# Nanobody designs against a Streptomyces PqqD family protein

Target, a PqqD family protein from Streptomyces: MTYRLADGVTVAETDGGTVILDLRTGAYRLLNESGAAVLRHLTEHGAQGDAPARAIAELSARHPEAADAIPGDVHLVVRALLEAKVVERS

Starting nanobody, numbered sequentially along its chain: QVQLVESGGGLAQAGGSLRLSCAASGRTSSRDRMAWFRQPPGKEREFVAAGLSDLLGTYYADSVKGRFTISRDNAKNTVYLQMNSLKPEDTAVYYCAALVVSDDDPSDYFTYWGQGTQVTVSS

Predicted complex (target, then binder):
């Protein structure tokens, strides 16, 4: 399954974190570092493997104490980003 | 298999509050995640709230952010949706969903749905 950033949505790095700006509505969302990692894997061009699986692997390696919770968390974040139309299946 | 039972729906005035509950039973795991969805009259089901992880945080639909709060009582296997500052646009059937991650492959999951609870907000 592949994903892409929706048209009219842009991502910016700030001192306070990663910001998603929806130019269609003017809405913005702040992601913490882990949420930004999920978004990065979803929108990364040319990467091999399933994007949610890559995000699970990265976050589990960086946060082994949370590894049991990470798969469910990642799937839920992906669902939320799809429902907010920040990302699209492609 | 997971069984989900929503409760707490009903009639509210605009500006009022309601608290929804979703009790999960059957096979459950610490890896499972709970979320709230809703289906307004004549519209597709839409995401409302999810999260409960310190690592990834809590996610809300833009339309409910700042007004609704998702929370959990692990001892009761119950997730809640506190709905404040209700608007007529919040009128919908609210569904609890459980994302159950596969034991063998963390890239796989199943979604289980409750039967829903009606929320009606009058102006």

Every complex here is a computer model, and every binding outcome is a prediction drawn from those models, not a measurement.

## Design 1: Y59F and T111I

Q: Do the binder replacements Y59F and T111I improve binding over the starting design, or are they a liability?

A: They improve predicted binding. In CDR2, losing the hydroxyl at 59 trades contact with target V77 for R29, keeping L31 and A80. In CDR3, I111 only grazes target R79, as threonine did. Neither replacement can take sole credit, and both enter the working design.

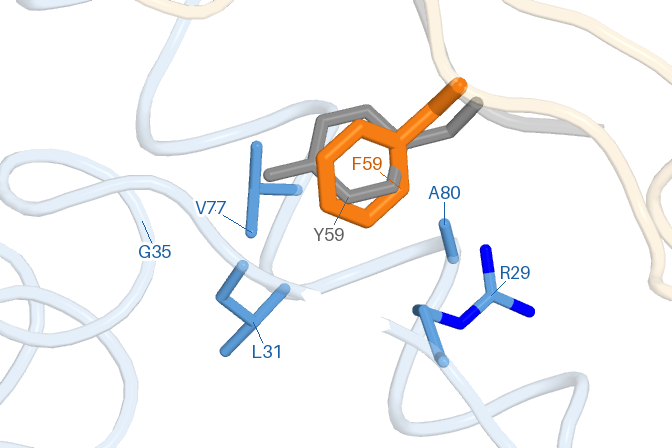
Y59F near target R29, L31, V77 and A80, with the old side chain gray, the new one orange and target residues blue. Throughout, dashed lines are the polar contacts of just the one model drawn; some don't hold up in repeat predictions, and the text doesn't count them.

## Design 2: R33V, F59K and I111K

Q: How do R33V, F59K and I111K affect the thermodynamic favourability of binding?

A: Its predicted value falls sharply, and no reliable pose emerges. In CDR1, R33 had a salt bridge to target D73 and a hydrogen bond to the A69 backbone; valine can make neither. Both lysines also bring positive charge near target arginines. Any of these could contribute, and none is kept.

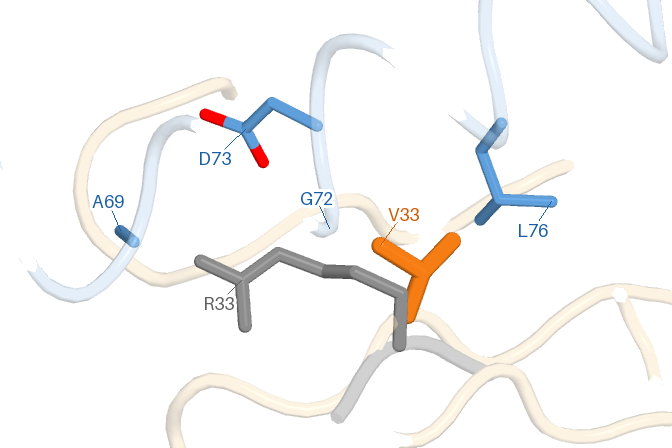
R33V laid onto the earlier pose, near target A69, G72, D73 and L76.

## Design 3: R31H and L56K

Q: How does the R31H, L56K variant bind compared with the working design?

A: It is predicted to bind far more weakly, with no dependable placement. Binder R31 touched target D68, while L56 lay against target S34, D73 and V77. Burying a lysine there may be costly, though the histidine's share is unknown. Both are dropped.

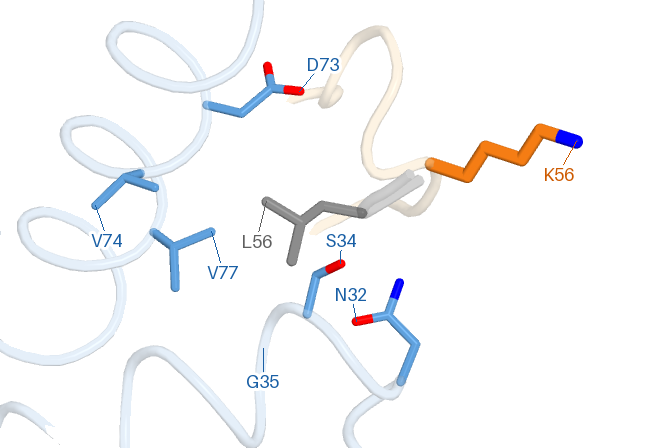
L56K near target S34, G35, D73, V74 and V77.

## Design 4: R31N, F59Q and I111Y

Q: Are R31N, F59Q and I111Y bad news for binding?

A: No, good news: predicted binding rises. N31 still touches target D68, and Q59 exchanges the ring's contacts for one with target V77. Y111 rests against target L76 and hydrogen-bonds to R79, which isoleucine scarcely reached. That is a plausible, unisolated source of the gain. All three carry forward.

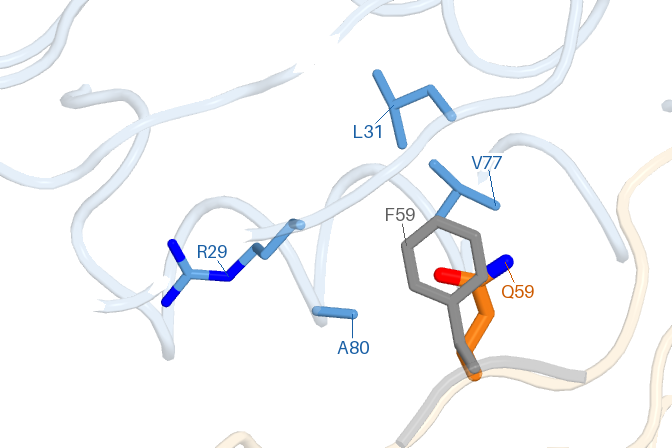
F59Q near target R29, L31, V77 and A80.

## Design 5: R33Y and L99V

Q: Do R33Y and L99V improve binding, or are they a liability?

A: They are a serious predicted liability and are discarded. Y33 touches only target A69, giving up arginine's contacts with G72 and L76 and its salt bridge to D73. In CDR3, V99 still meets target L76, so the lost charge pair is the likelier cause.

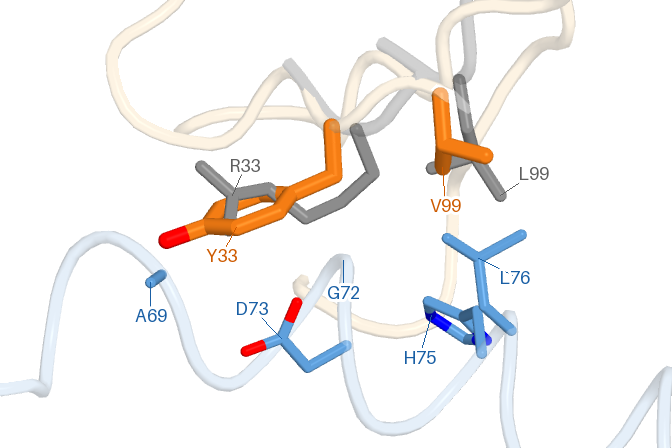
R33Y and L99V near target A69, G72, D73, H75 and L76.

## Design 6: S53D and S107T

Q: What do S53D and S107T do to the favourability of binding?

A: It drops steeply in the prediction, with no trustworthy pose. Binder S53 hydrogen-bonded to target D73 through both side chain and backbone, and an aspartate there would probably repel it. Binder S107 only skimmed the target. Neither replacement stays.

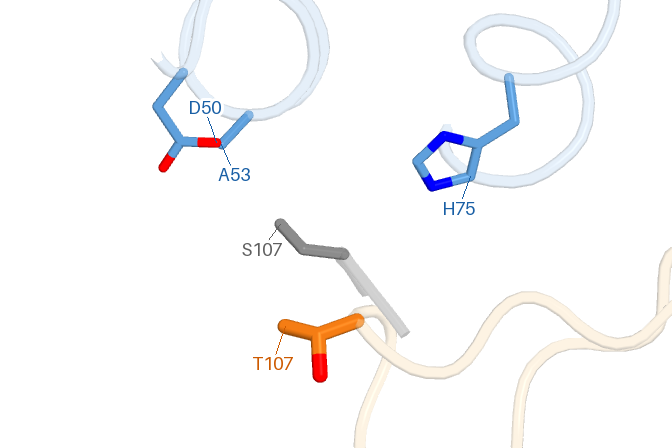
S107T laid onto the earlier pose, near target D50, A53 and H75.

## Design 7: S53V

Q: How does the S53V variant bind compared with the working design?

A: It is expected to bind much more weakly. Valine touches target D73 but loses both hydrogen bonds, and neighbouring binder L52 loses target D73 and L76. This lone replacement suggests that the small polar serine seats CDR2. Serine stays.

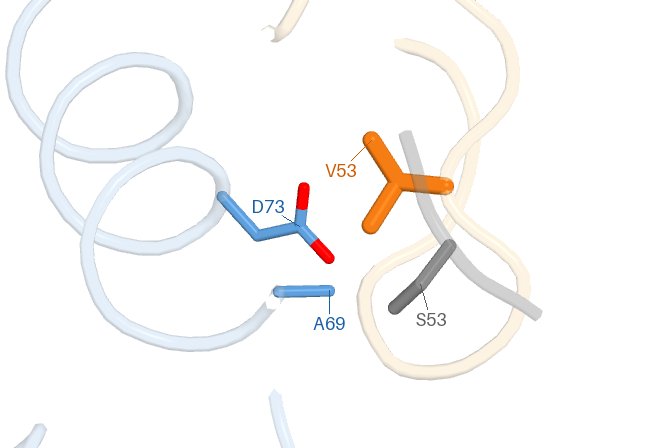
S53V near target A69 and D73.

## Design 8: L56F

Q: Is L56F bad news for binding?

A: No, predicted binding rises. The ring keeps target S34, D73 and V77, gives up V74, and adds G35, V38 and L59. Binder L55 also gains a backbone hydrogen bond to target S34. The larger side chain apparently fills a mostly nonpolar pocket between helices more fully. F56 joins the working design.

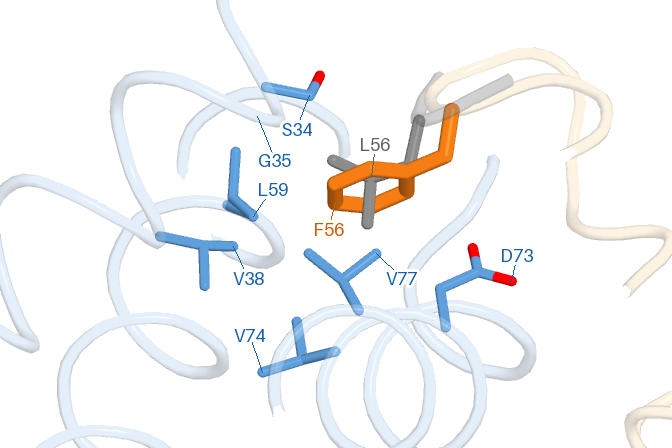
L56F among target S34, G35, V38, L59, D73, V74 and V77.

## Design 9: P106S

Q: Does P106S improve binding, or is it a liability?

A: It is a large predicted liability. In CDR3, proline lay against target P71 and made a backbone hydrogen bond to H75. Serine loses that bond and merely brushes target I56 and P71. Proline's rigid ring probably holds the loop in place, and it is retained.

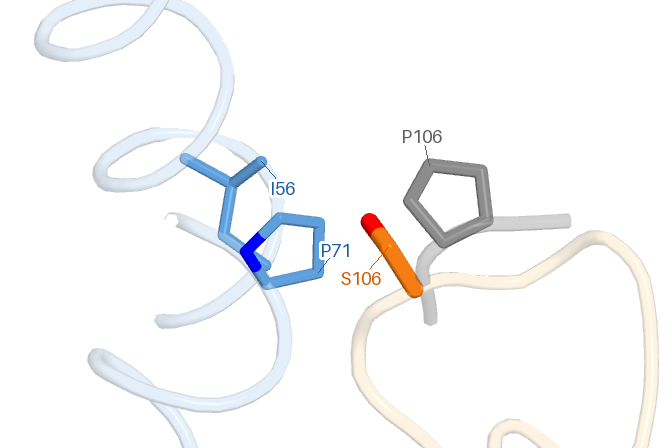
P106S near target I56 and P71.

## Design 10: L52G, F56L and L99V

Q: How is the favourability of binding affected by L52G, F56L and L99V?

A: It goes far down in the model. G52 loses target L76 and hardly reaches D73, L56 withdraws from target G35, V38 and L59, and V99 loses target H75. Shrinking three side chains probably leaves the interface underfilled. All are set aside.

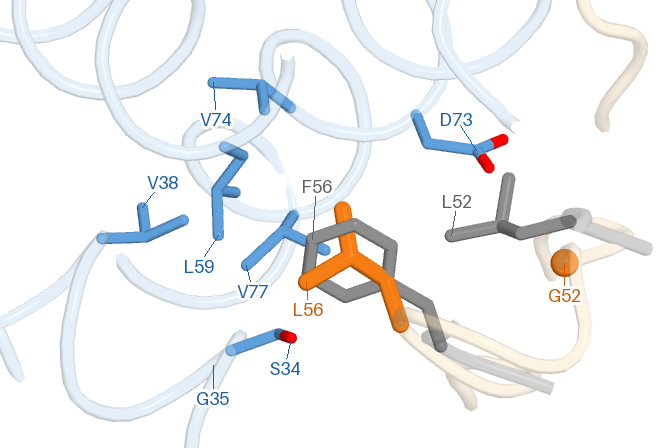
F56L and L52G near target S34, V38, L59, D73 and V77.

## Design 11: S53G and V101A

Q: How does the S53G, V101A variant bind compared with the working design?

A: Far more weakly, by prediction, and its pose is uncertain. Glycine removes the hydroxyl that bonded to target D73, while alanine shortens a CDR3 side chain that touched target P71. Either loss could matter, and neither replacement is kept.

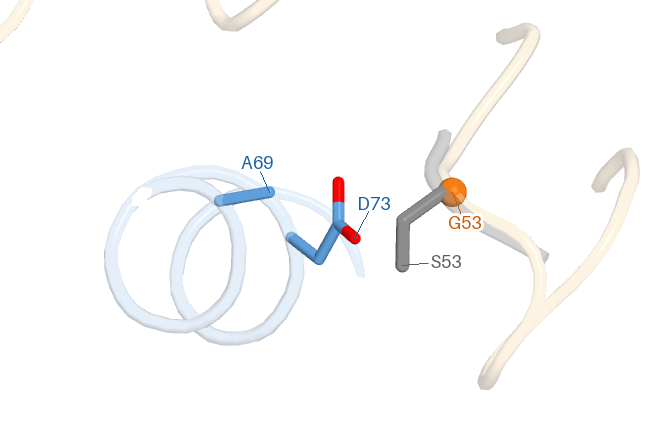
S53G near target A69 and D73.

## Design 12: D54P

Q: Is D54P bad news for binding?

A: Yes, predicted binding suffers badly. Neither residue at binder position 54 touches the target consistently, so contacts do not explain this. Proline may distort the CDR2 backbone between S53 and L55. D54 remains.

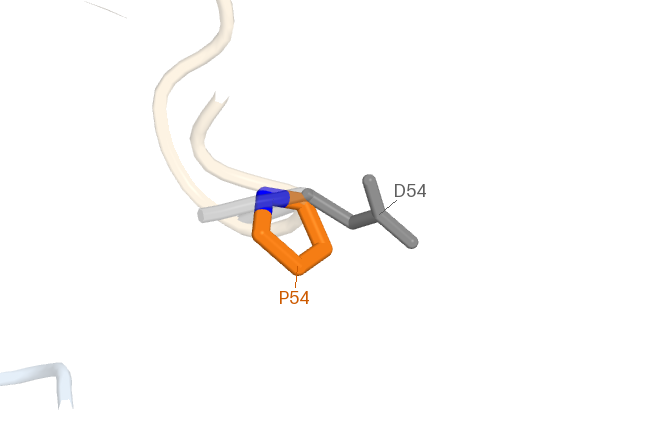
D54P, with no target residue close enough to be drawn.

## Design 13: N31K and Q59Y

Q: Do N31K and Q59Y improve binding, or are they a liability?

A: They improve modelled binding. Q59 has had no stable contact since F56 arrived, whereas the restored tyrosine covers target L31 and V77. K31 touches target D68, as asparagine did, and adds a complementary charge, though no salt bridge appears. Either may help, and both enter the working design.

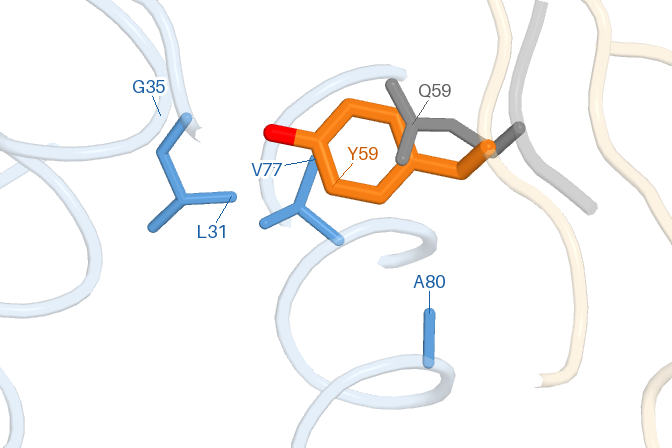
Q59Y near target L31, G35, V77 and A80.

## Design 14: S53K, F56R and L99P

Q: How do S53K, F56R and L99P affect the favourability of binding?

A: The prediction plunges, and no convincing pose is found. Lysine replaces the serine bonded to target D73, arginine brings charge to the pocket lined by target V38 and L59, and proline replaces the leucine against target H75 and L76. Blame cannot be divided, and all are dropped.

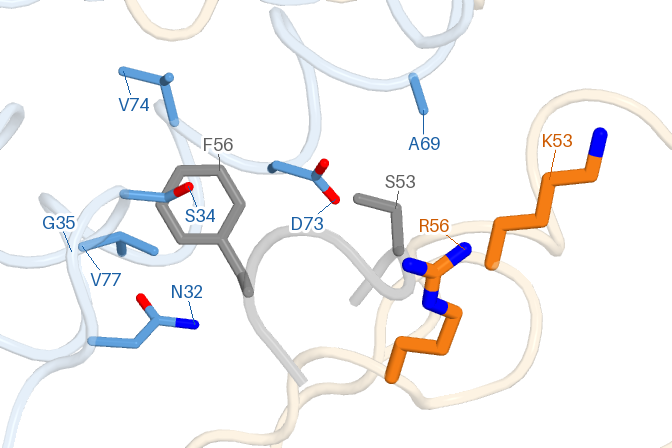
F56R and S53K laid onto the earlier pose, near target S34, G35, A69, D73 and V77.

## Design 15: R33F, L55P and F56Y

Q: How does the R33F, L55P, F56Y variant bind compared with the working design?

A: It is predicted to bind more weakly, and in a different pose. F33 meets target A53 and A57, with no salt bridge to D73. P55 loses leucine's contacts, including backbone hydrogen bonds to target N32 and S34. Y56 leaves the pocket and just grazes target R54. Disturbing three anchors together probably explains the move. None is adopted.

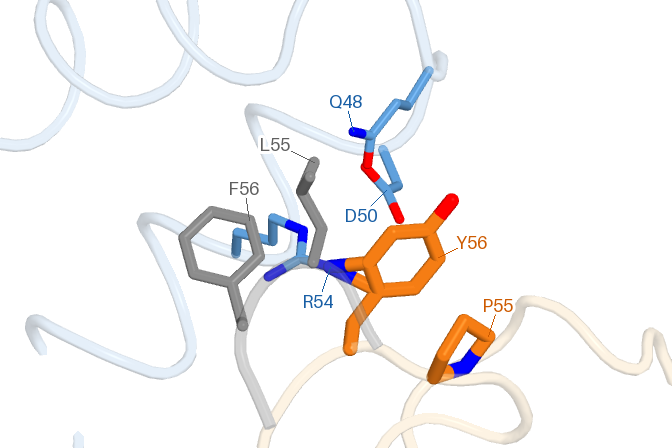
F56Y and L55P near target Q48, D50 and R54, with the old binder laid onto the new pose.

## Design 16: S53I and F56Y

Q: Are S53I and F56Y bad news for binding?

A: Yes, predicted binding suffers greatly. I53 keeps the backbone hydrogen bond to target D73 but cannot make the side-chain one. Y56 loses target G35, V38 and V77, perhaps because its hydroxyl suits the pocket poorly. The working design stands.

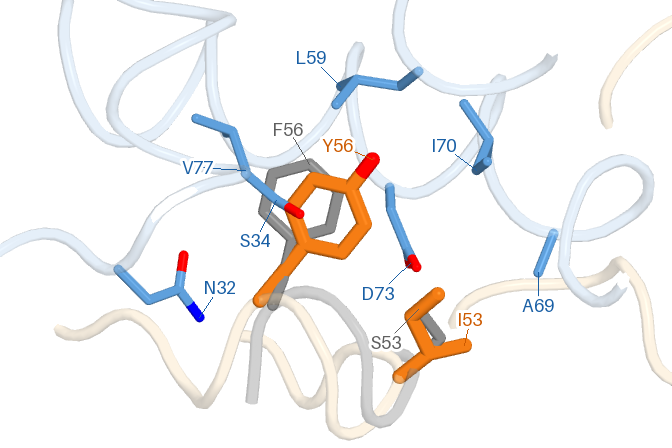
F56Y and S53I near target S34, L59, A69, D73 and V77.

## Design 17: L55Q and L99M

Q: Do L55Q and L99M improve binding, or are they a liability?

A: They are a predicted liability. Q55 keeps both backbone hydrogen bonds and adds a bond to target H63, but loses I70. M99 adds target G72 to H75 and L76. The new contacts may not repay the loss of leucine's nonpolar fit. Both leucines stay.

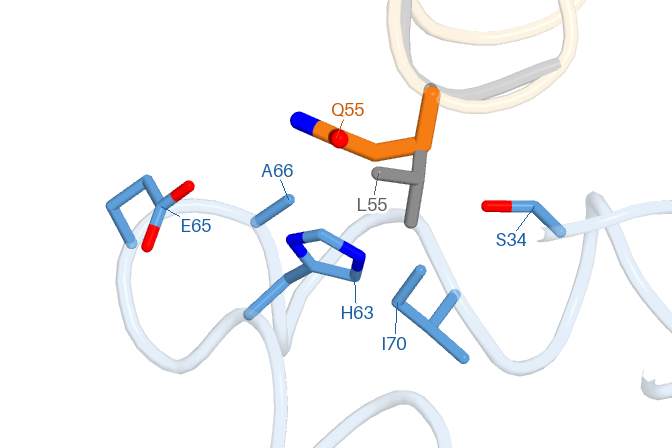
L55Q near target S34, H63, A66 and I70.

## Design 18: L52I and P106F

Q: What happens to the favourability of binding with L52I and P106F?

A: It goes down markedly in the prediction. I52 loses target D73 and L76, and binder S53 loses its backbone bond to D73. F106 touches target P52 and H75 but forfeits P71 and the backbone bond to H75. Shape seems to matter here beyond hydrophobicity. Both are discarded.

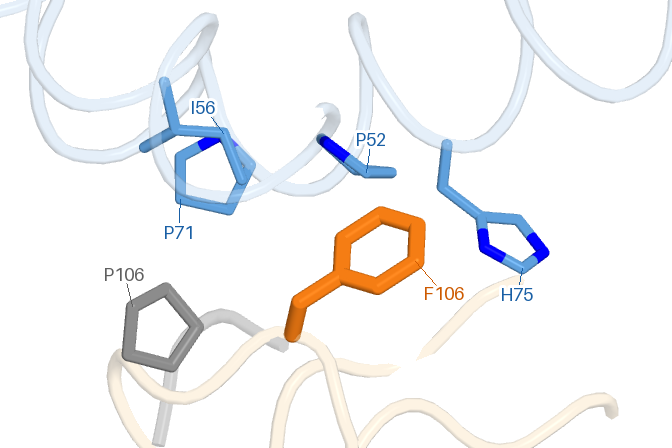
P106F near target P52, I56, P71 and H75.

## Design 19: L52M and Y59E

Q: How does the L52M, Y59E variant bind compared with the working design?

A: It is expected to bind far more weakly. M52 keeps leucine's contacts and adds target V77. E59 trades target L31 and V77 for A80, putting a charge beside a nonpolar patch, which may be the greater cost. Neither is carried forward.

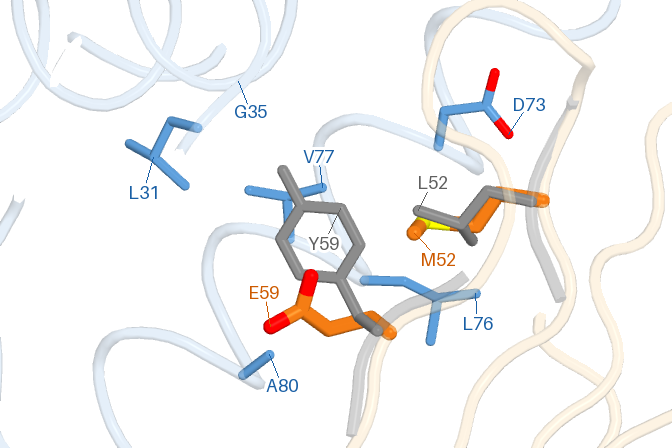
L52M and Y59E near target L31, D73, L76, V77 and A80.

## What this target wants from a binder

Design 13 is the best overall, predicted to bind far better than the start, with a confidently modelled interface. Its net replacements are R31K, L56F and T111Y.

Final nanobody: QVQLVESGGGLAQAGGSLRLSCAASGRTSSKDRMAWFRQPPGKEREFVAAGLSDLFGTYYADSVKGRFTISRDNAKNTVYLQMNSLKPEDTAVYYCAALVVSDDDPSDYFYYWGQGTQVTVSS

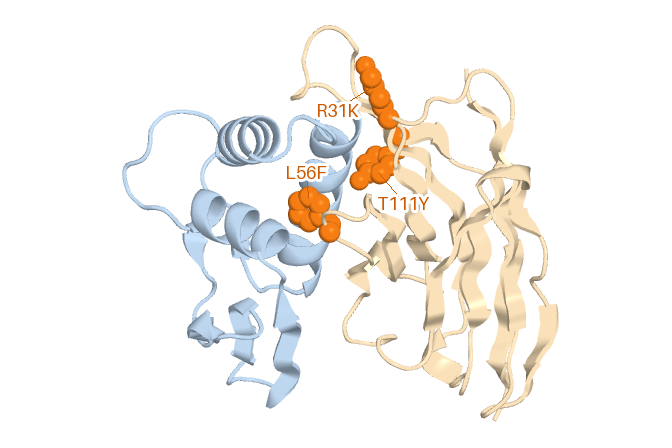
The final complex, with the target pale blue, the binder pale orange and side chains that differ from the start as orange spheres.

The predictions favour a binder that grips the target helix carrying D73, H75, L76 and V77. Target D73 takes a salt bridge from binder R33 and hydrogen bonds from S53. Binder position 56 favours phenylalanine in the pocket by target V38 and L59, the only gain isolated by a single replacement.

Around these, the models favour nonpolar side chains at binder L52, L55 and L99, proline at 106 against target P71, and tyrosine at 111 reaching target R79. Binder positions 31 and 59 appear more tolerant, ending as lysine beside target D68 and tyrosine over target L31 and V77.

The clearest things to avoid are S53V, P106S and D54P, each predicted to be very costly alone. Losing R33, or placing charge at binder position 56 or 59, also accompanies weaker predicted binding, though always alongside other replacements.